Replacements in a minibinder against pathogenesis-related protein 1

The target is pathogenesis-related protein 1 from Brassicaceae.

Target sequence: MSFFGYSFIVVALFSDLTQAYRHTPAQPPKANANGDVKPQETLAVHNKARAMVGVGPMVWNETLATYAQNYAHERARDCAMKHSSGPFGENLAAGWGTMSGPVATEYWMTEKENYDYDSNTCGGGDGVCGHYTQIVWRDSVRVGCGSVRCKNDEYIWVICSYDPPGNYIGQRPY

Starting binder sequence: MKKEYKKIIFKNPDKSATIEEDEDNPFVTLSLRRGKKIEEKIIDKEEFEKKKKLKEILGGEDFVILY

In silico complex, binder last:
Amino acid sequence: MSFFGYSFIVVALFSDLTQAYRHTPAQPPKANANGDVKPQETLAVHNKARAMVGVGPMVWNETLATYAQNYAHERARDCAMKHSSGPFGENLAAGWGTMSGPVATEYWMTEKENYDYDSNTCGGGDGVCGHYTQIVWRDSVRVGCGSVRCKNDEYIWVICSYDPPGNYIGQRPY
Amino acid sequence: MKKEYKKIIFKNPDKSATIEEDEDNPFVTLSLRRGKKIEEKIIDKEEFEKKKKLKEILGGEDFVILY
């Protein structure tokens, strides 16, 4: 039923993608079952935050999760804090030892106190609140996340992708 | 428009840092916060990318980077 833009390319791409999957086993499978992402808990922390400001819940989206995990896989080489520059909203977090999807979400939520709703500015604290505003962005209704571990350290890199993207300049999250 | 701020969070809530970098600049500016005091450090981008070395520069504590 869903033929995607893949419909006419599917035969060739499907064959190539299948071979690629079988020949790249260096990191956890590209499947969204990364142990550090914890999809159910990550979604729950997002939706708890959204409920606190009266915004409807997000749903977990496998297309976004696959996108996020594929990009995390690309970053495993250097674990650089670099956005994918794709069409989705995006939050990144990386840290030692205990980082995970839910922990990353809690770190992003520490920015709530920096956000001033009346002026729609990040006036408090260190002046950064865009991770928080993306989490509570009313129109961002889908989320998916990925993660990787760095080769040299127990450094865990996490990405969440949001669709539609939020954080449009001049607009309030809610 | 787009400002690329990386944020560093420590276990000590009175300590944090923001990171400002330009794609063509070989140096990274760290703005270290301790309570209300802000101190700037400029480090080589190569040193910044070495996570263990960055940890030493920032005082030896574990940290989280957000972006």

All structures and outcomes here are computed predictions, and none has been confirmed by experiment.

1. Methionine in place of the binder's Ile9, lysine in place of Asp62, and tryptophan in place of both Phe63 and Ile65 together make a predicted loss for binding. In the starting design, which serves as the reference, Ile9 rests on target Tyr107, Asp62 on target Trp96 and Ile65 on target Met81, while Phe63 only grazes the surface. The variant cannot be placed reliably, so its contacts are unknown. Two bulky rings may crowd the interface, but no single replacement can be blamed.

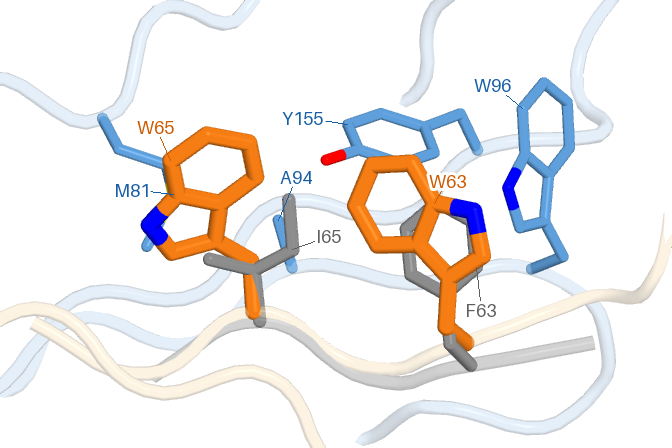
Tryptophan in place of binder Ile65 and Phe63 near target Met81, Ala94, Trp96 and Tyr155, with old side chains gray, new ones orange and target residues blue. Each close-up shows one of several predicted models, with close polar atoms joined by dashes; the discussion ignores those that don't recur across predictions.

2. With proline in place of Lys51, the binder is predicted to bind far better. The lysine, early in the second helix, touches target Tyr155; proline keeps that contact and adds target Trp96 and Lys151. Binder Phe63 also gains a backbone hydrogen bond with target Trp96, and binder Ile65 settles against target Ala94. A compact, rigid, nonpolar ring plausibly suits this aromatic patch and helps the neighboring segment seat itself. This variant becomes the reference.

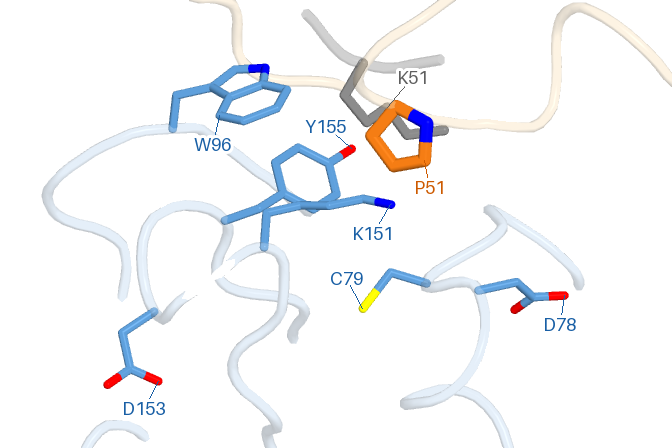
Proline in place of binder Lys51, with target Trp96, Lys151 and Tyr155.

3. Per the model, leucine in place of Lys55, valine in place of Asp62, isoleucine in place of Val64 and tyrosine in place of Ile65 greatly impair recognition of the target. In the reference, Lys55 and Asp62 lie against target Trp96, Val64 against target Met99 and Tyr107, and Ile65 against target Met81 and Ala94. No dependable complex emerges for the variant. Enlarging adjacent residues of the binder's last strand may spoil its fit, though the other replacements could matter as much.

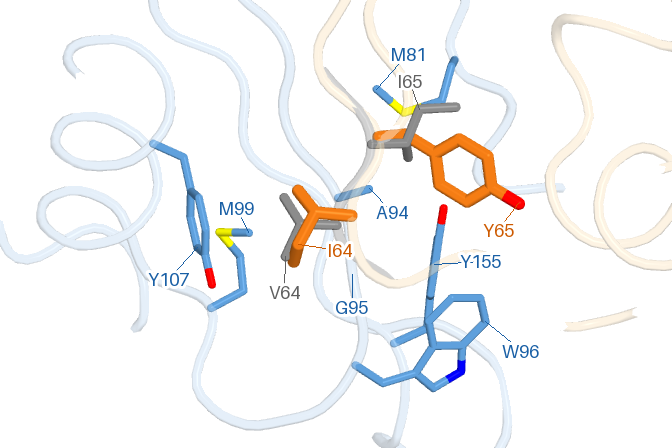
Tyrosine in place of binder Ile65 and isoleucine in place of Val64, with target Met81, Ala94, Met99 and Tyr107.

4. Once leucine is introduced in place of Ile65, the predicted interaction weakens. Leucine still touches target Met81 and keeps the backbone hydrogen bond with target Ala94, but no longer packs against that alanine. Elsewhere, binder Lys7 shifts its packing from target Asp126 to Glu111. Since leucine and isoleucine are the same size, shape is the likely cause: isoleucine branches next to the backbone, which favors a strand and may fill this spot better.

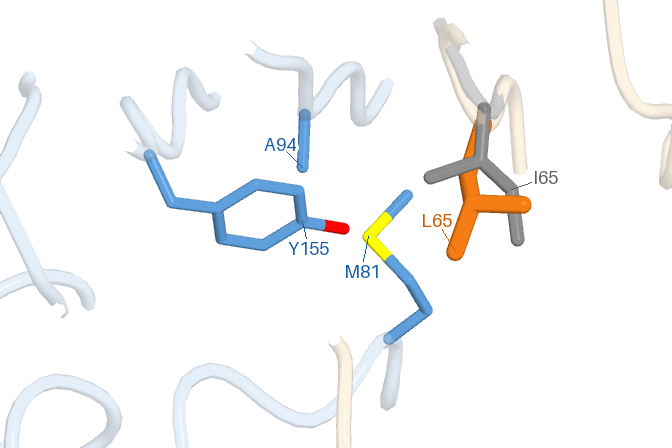
Leucine in place of binder Ile65, with target Met81, Ala94 and Tyr155.

5. For serine in place of Lys7, valine in place of Ile9, arginine in place of Glu49 and leucine in place of Phe63, the direction of predicted binding is steeply downward. The reference has salt bridges from Lys7 to target Asp126 and from Glu49 to target Lys82. Serine cannot make the first, and arginine would bring like charges together at the second. The other replacements shrink side chains that meet target aromatic rings. These explanations are tentative, because the variant's position on the target is uncertain.

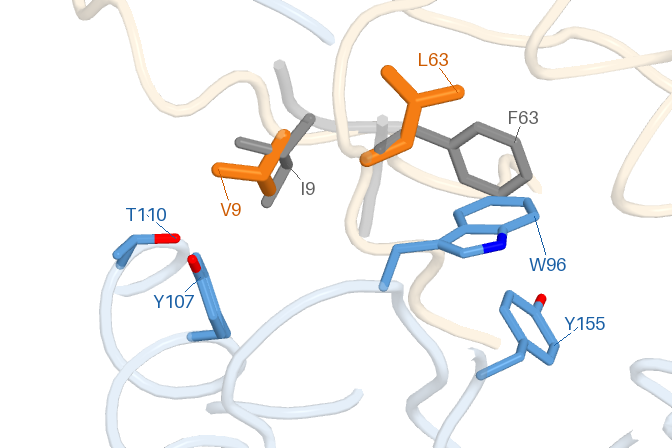
Leucine in place of binder Phe63 and valine in place of Ile9, with target Trp96, Tyr107 and Tyr155.

6. Valine in place of Phe63 is a predicted loss for binding. From the loop before the last strand, phenylalanine contacts target Trp96 and Tyr155. Valine touches only the tryptophan and loses the backbone hydrogen bond to it. Binder Ile65 also stops packing against target Ala94, and a new contact between binder Tyr5 and target Val128 does not compensate. Valine seems too short to span the two aromatic residues.

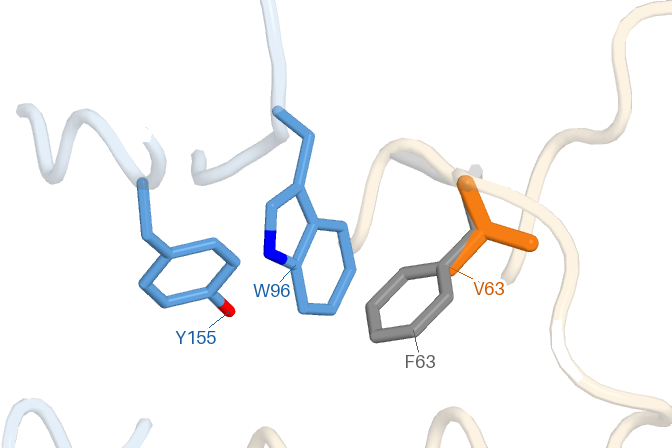
Valine in place of binder Phe63, with target Trp96 and Tyr155.

7. As for arginine in place of Lys7, the binder is predicted to bind about as well as before. On the first strand, lysine forms a salt bridge with target Asp126. Arginine keeps it and adds a salt bridge with target Glu111, a hydrogen bond to target Thr110 and contact with target Val128. The extra contacts bring no clear benefit, perhaps because exposed polar groups are already well satisfied by water. The reference keeps lysine.

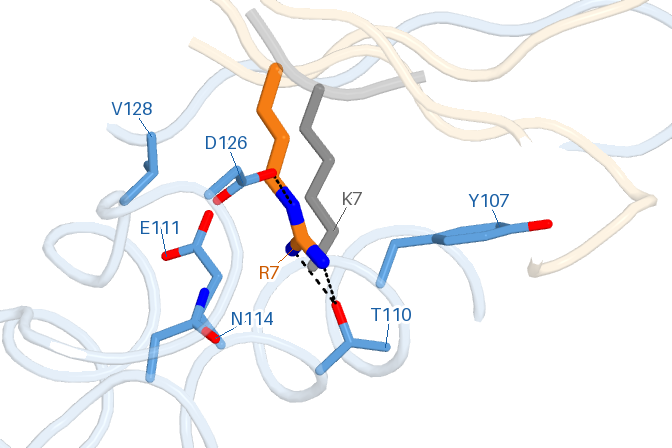
Arginine in place of binder Lys7, with target Thr110, Glu111, Asp126 and Val128.

8. Per the model, histidine in place of Lys55 impairs recognition of the target. Both side chains reach target Trp96 from the second helix, so the contacts do not explain the loss.

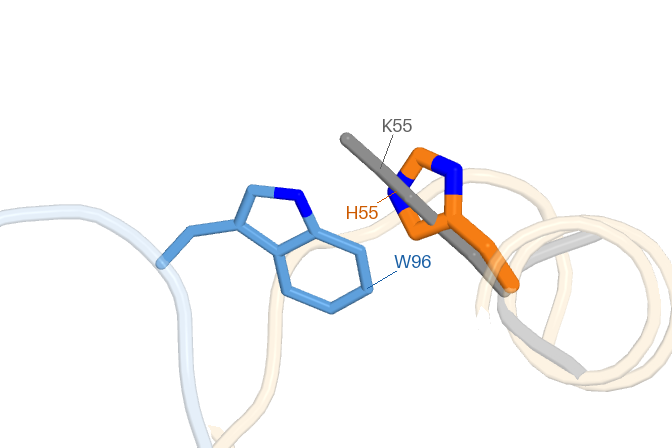
Histidine in place of binder Lys55, with target Trp96.

9. Once glutamine in place of Lys6, arginine in place of Lys7, leucine in place of Glu21 and alanine in place of Tyr67 are introduced, the modelled interaction strengthens. Gln6 trades packing against target Met81 for a hydrogen bond to its backbone. Arg7 engages target Thr110, Glu111 and Val128 instead of Asp126, and position 21 has no consistent contact before or after. Ala67 gives up target Lys82 and His83 but retains the backbone hydrogen bonds to target Leu92 and His131, while binder Glu49 gains packing against target Ala80 and Lys82. Arginine alone is neutral in variant 7 and the others are not isolated, so the credit goes to the set. All four carry forward into the new reference.

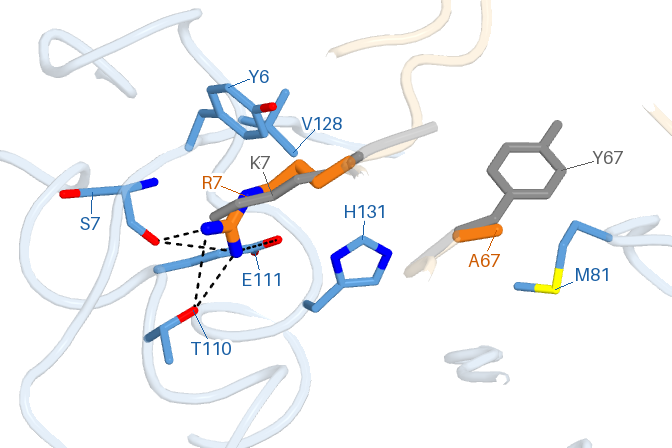
Alanine in place of binder Tyr67 and arginine in place of Lys7, with target Met81, Thr110, Glu111, Val128 and His131.

10. For valine in place of Phe63, now in the new reference, predicted binding moves downward. Valine merely brushes target Trp96, losing both the backbone hydrogen bond there and the contact with target Tyr155. Binder Ile65 again loses its packing against target Ala94. The repetition suggests that the phenyl ring also helps hold the adjoining strand in position.

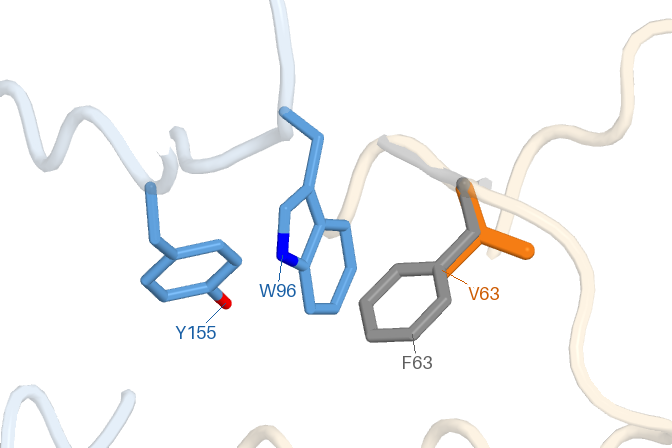
Valine in place of binder Phe63, beside target Trp96 and Tyr155.

11. Isoleucine in place of Leu66 is predicted to be binding-neutral. Either side chain sits against target Ala93, Tyr107 and Trp108. Isoleucine also reaches target His131, while binder Ala67 loses contact with target Met81. This largely hydrophobic site appears to accept both shapes, unlike the one at binder position 65. The reference keeps leucine.

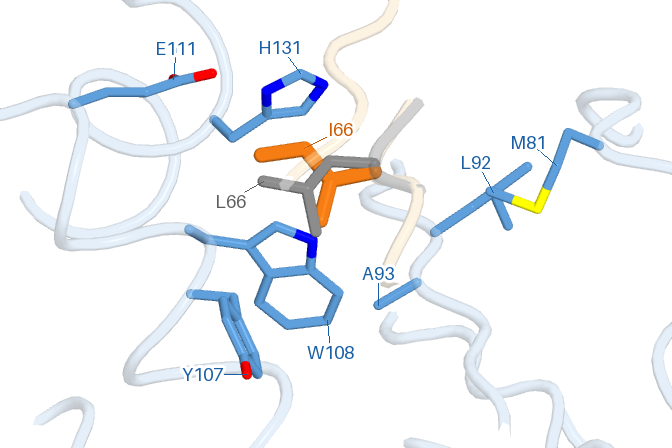
Isoleucine in place of binder Leu66, with target Ala93, Tyr107, Trp108 and His131.

12. With leucine in place of both Glu4 and Arg7, and tryptophan in place of both Gln6 and Val64, the binder ends up far worse in predicted binding. Position 4 has little contact either way. Leu7 loses the salt bridge with target Glu111 and the hydrogen bond to target Thr110, and Trp6 touches target Met81 without hydrogen bonding to it. Trp64 adds hydrogen bonds to the backbone of target Trp96 and Thr98, but binder Leu66 parts from target Ala93, and binder Glu49 from target Ala80 and Lys82. Lost polar pairing and added bulk may both contribute.

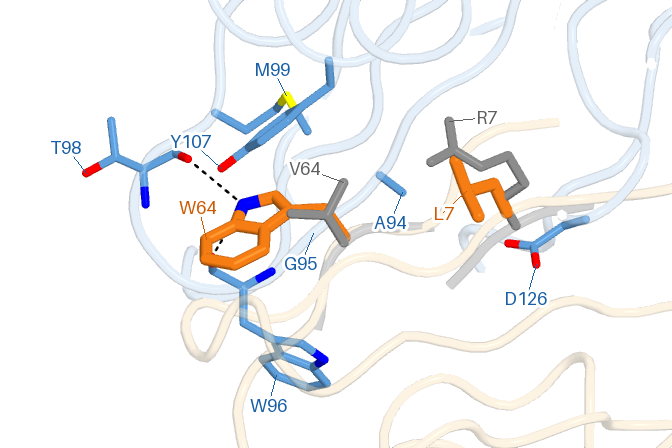
Tryptophan in place of binder Val64 and leucine in place of Arg7, with target Trp96, Thr98, Met99, Tyr107 and Asp126.

13. Per the model, glycine in place of Lys2, glutamate in place of Lys3, isoleucine in place of Gln6 and methionine in place of Glu49 impair recognition. Positions 2 and 3 make no lasting contact in either design. Ile6 cannot supply a side-chain hydrogen bond to target Met81, and Met49 keeps target Ala80 but loses Lys82, whose charge should suit glutamate. Binder Phe63 also loses target Tyr155. The replacements at 6 and 49 are the likelier causes, though neither is tested alone.

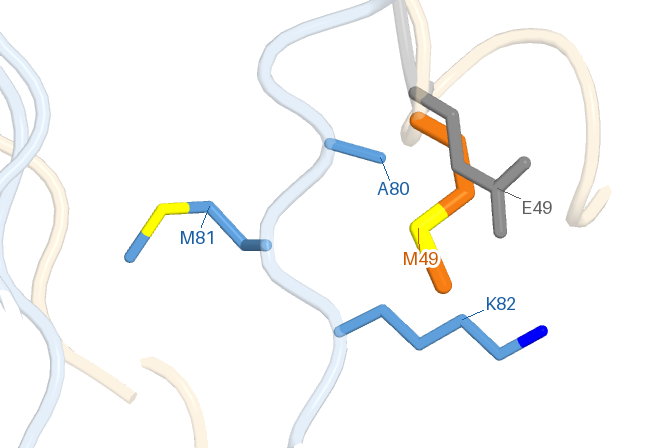
Methionine in place of binder Glu49, with target Ala80, Met81 and Lys82.

14. Once arginine in place of Lys3, methionine in place of both Arg7 and Ala17, and leucine in place of Ala67 are introduced, the computed interaction weakens sharply. Positions 3 and 17 remain without regular contacts. Met7 retains target Val128 but loses the polar links to target Thr110 and Glu111. Leu67 reaches target Lys82 and His83, as the original tyrosine does, while the binder shifts on the target and its Glu49 leaves that lysine. A larger residue at 67 may compete with Glu49 for room, but this cannot be separated from the other changes.

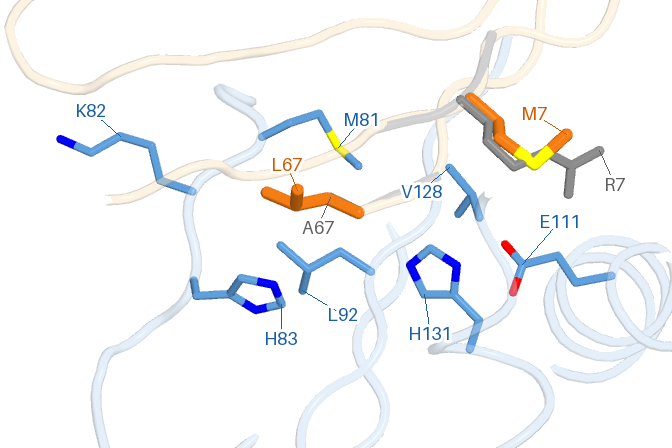
Leucine in place of binder Ala67 and methionine in place of Arg7, with target Lys82, His83, Glu111 and Val128.

15. Phenylalanine in place of Arg7, asparagine in place of Thr18, tyrosine in place of Asp62 and leucine in place of Ala67 send predicted binding far downward. In the reference, these positions meet target Glu111, Asp126, Trp96 and Leu92, respectively, among others. The variant has no trustworthy bound arrangement. It shares with variant 14 an uncharged residue at 7 and leucine at 67, which casts suspicion on both without isolating either.

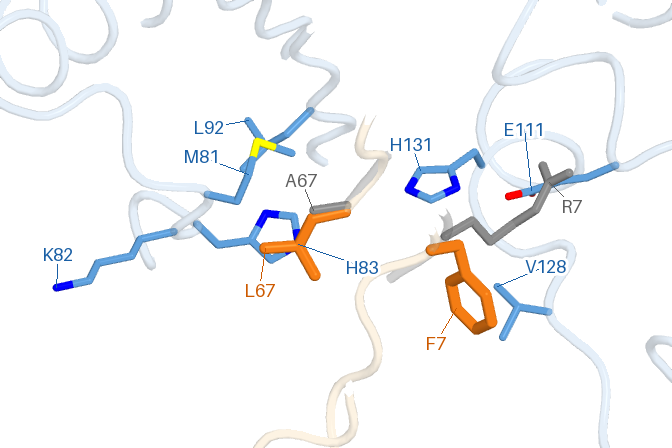
Leucine in place of binder Ala67 and phenylalanine in place of Arg7, with target Met81, Leu92, Glu111 and Val128.

16. Aspartate in place of Glu4, methionine in place of Glu49, phenylalanine in place of Lys55 and alanine in place of Leu66 amount to a large predicted loss for binding. The modelled complex is too uncertain to show new contacts. Alanine would presumably leave a gap where Leu66 meets target Ala93, Tyr107 and Trp108, but the contacts of Glu49 with target Lys82 and of Lys55 with target Trp96 are also at stake.

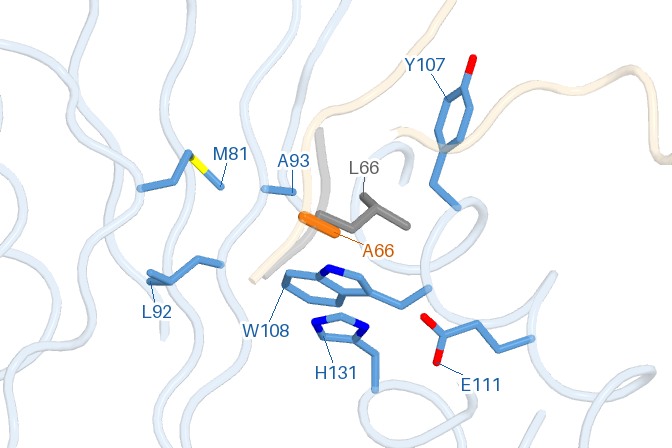
Alanine in place of binder Leu66, with target Ala93, Tyr107 and Trp108.

17. As for histidine in place of Pro51, the binder is expected to bind worse. Proline nestles against target Trp96 and Tyr155, whereas histidine only skims the surface. Binder Phe63 loses its backbone hydrogen bond with target Trp96 and its contact with target Tyr155, and binder Glu49 loses target Lys82. This partly reverses variant 2 and suggests that proline seats its neighbors better than the larger, polar lysine or histidine.

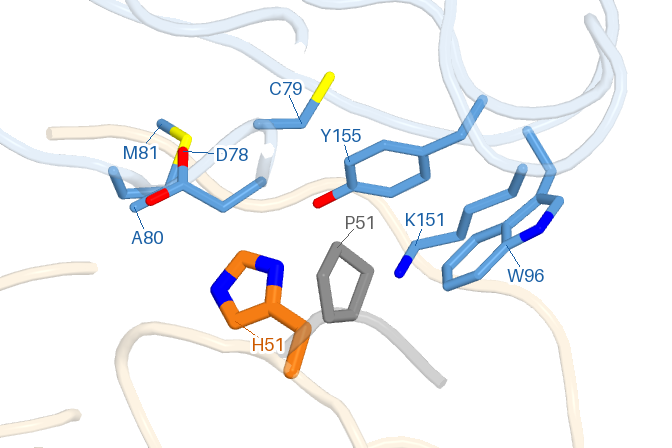
Histidine in place of binder Pro51, with target Cys79, Trp96, Lys151 and Tyr155.

The best design overall is variant 9, which carries Pro51 from variant 2 along with Gln6, Arg7, Leu21 and Ala67. It is predicted to bind far better than the starting design, and its interface is modelled with confidence.

Final binder sequence: MKKEYQRIIFKNPDKSATIELDEDNPFVTLSLRRGKKIEEKIIDKEEFEKPKKLKEILGGEDFVILA

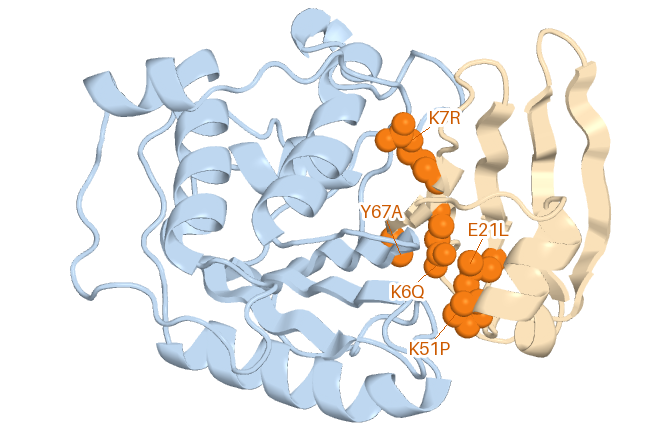
The whole final complex, with the target pale blue, the binder pale orange and side chains that differ from the start as orange spheres.

The predictions favor a binder whose residues 63 to 67 pair backbone to backbone with target Trp96, Ala94 and Leu92. The side chains along this segment are hydrophobic and closely fitted: phenylalanine at 63 spans target Trp96 and Tyr155, valine at 64 meets target Met99 and Tyr107, isoleucine at 65 covers target Met81 and Ala94, and leucine or isoleucine at 66 lies against target Ala93, Tyr107 and Trp108. Proline at 51, beside target Trp96 and Tyr155, gives the clearest predicted gain from a single replacement, and lysine is preferred to histidine at 55.

Around this core, with support only from combined replacements, the predictions favor a hydrogen-bonding side chain at 6, a positive charge at 7 facing target Glu111 or Asp126, glutamate at 49 near target Lys82, and a small residue at 67. They disfavor valine at 63, leucine at 65 and histidine at 51, as well as combinations that put large aromatic rings at 64 or 65, shrink 66 to alanine or remove the charge at 7.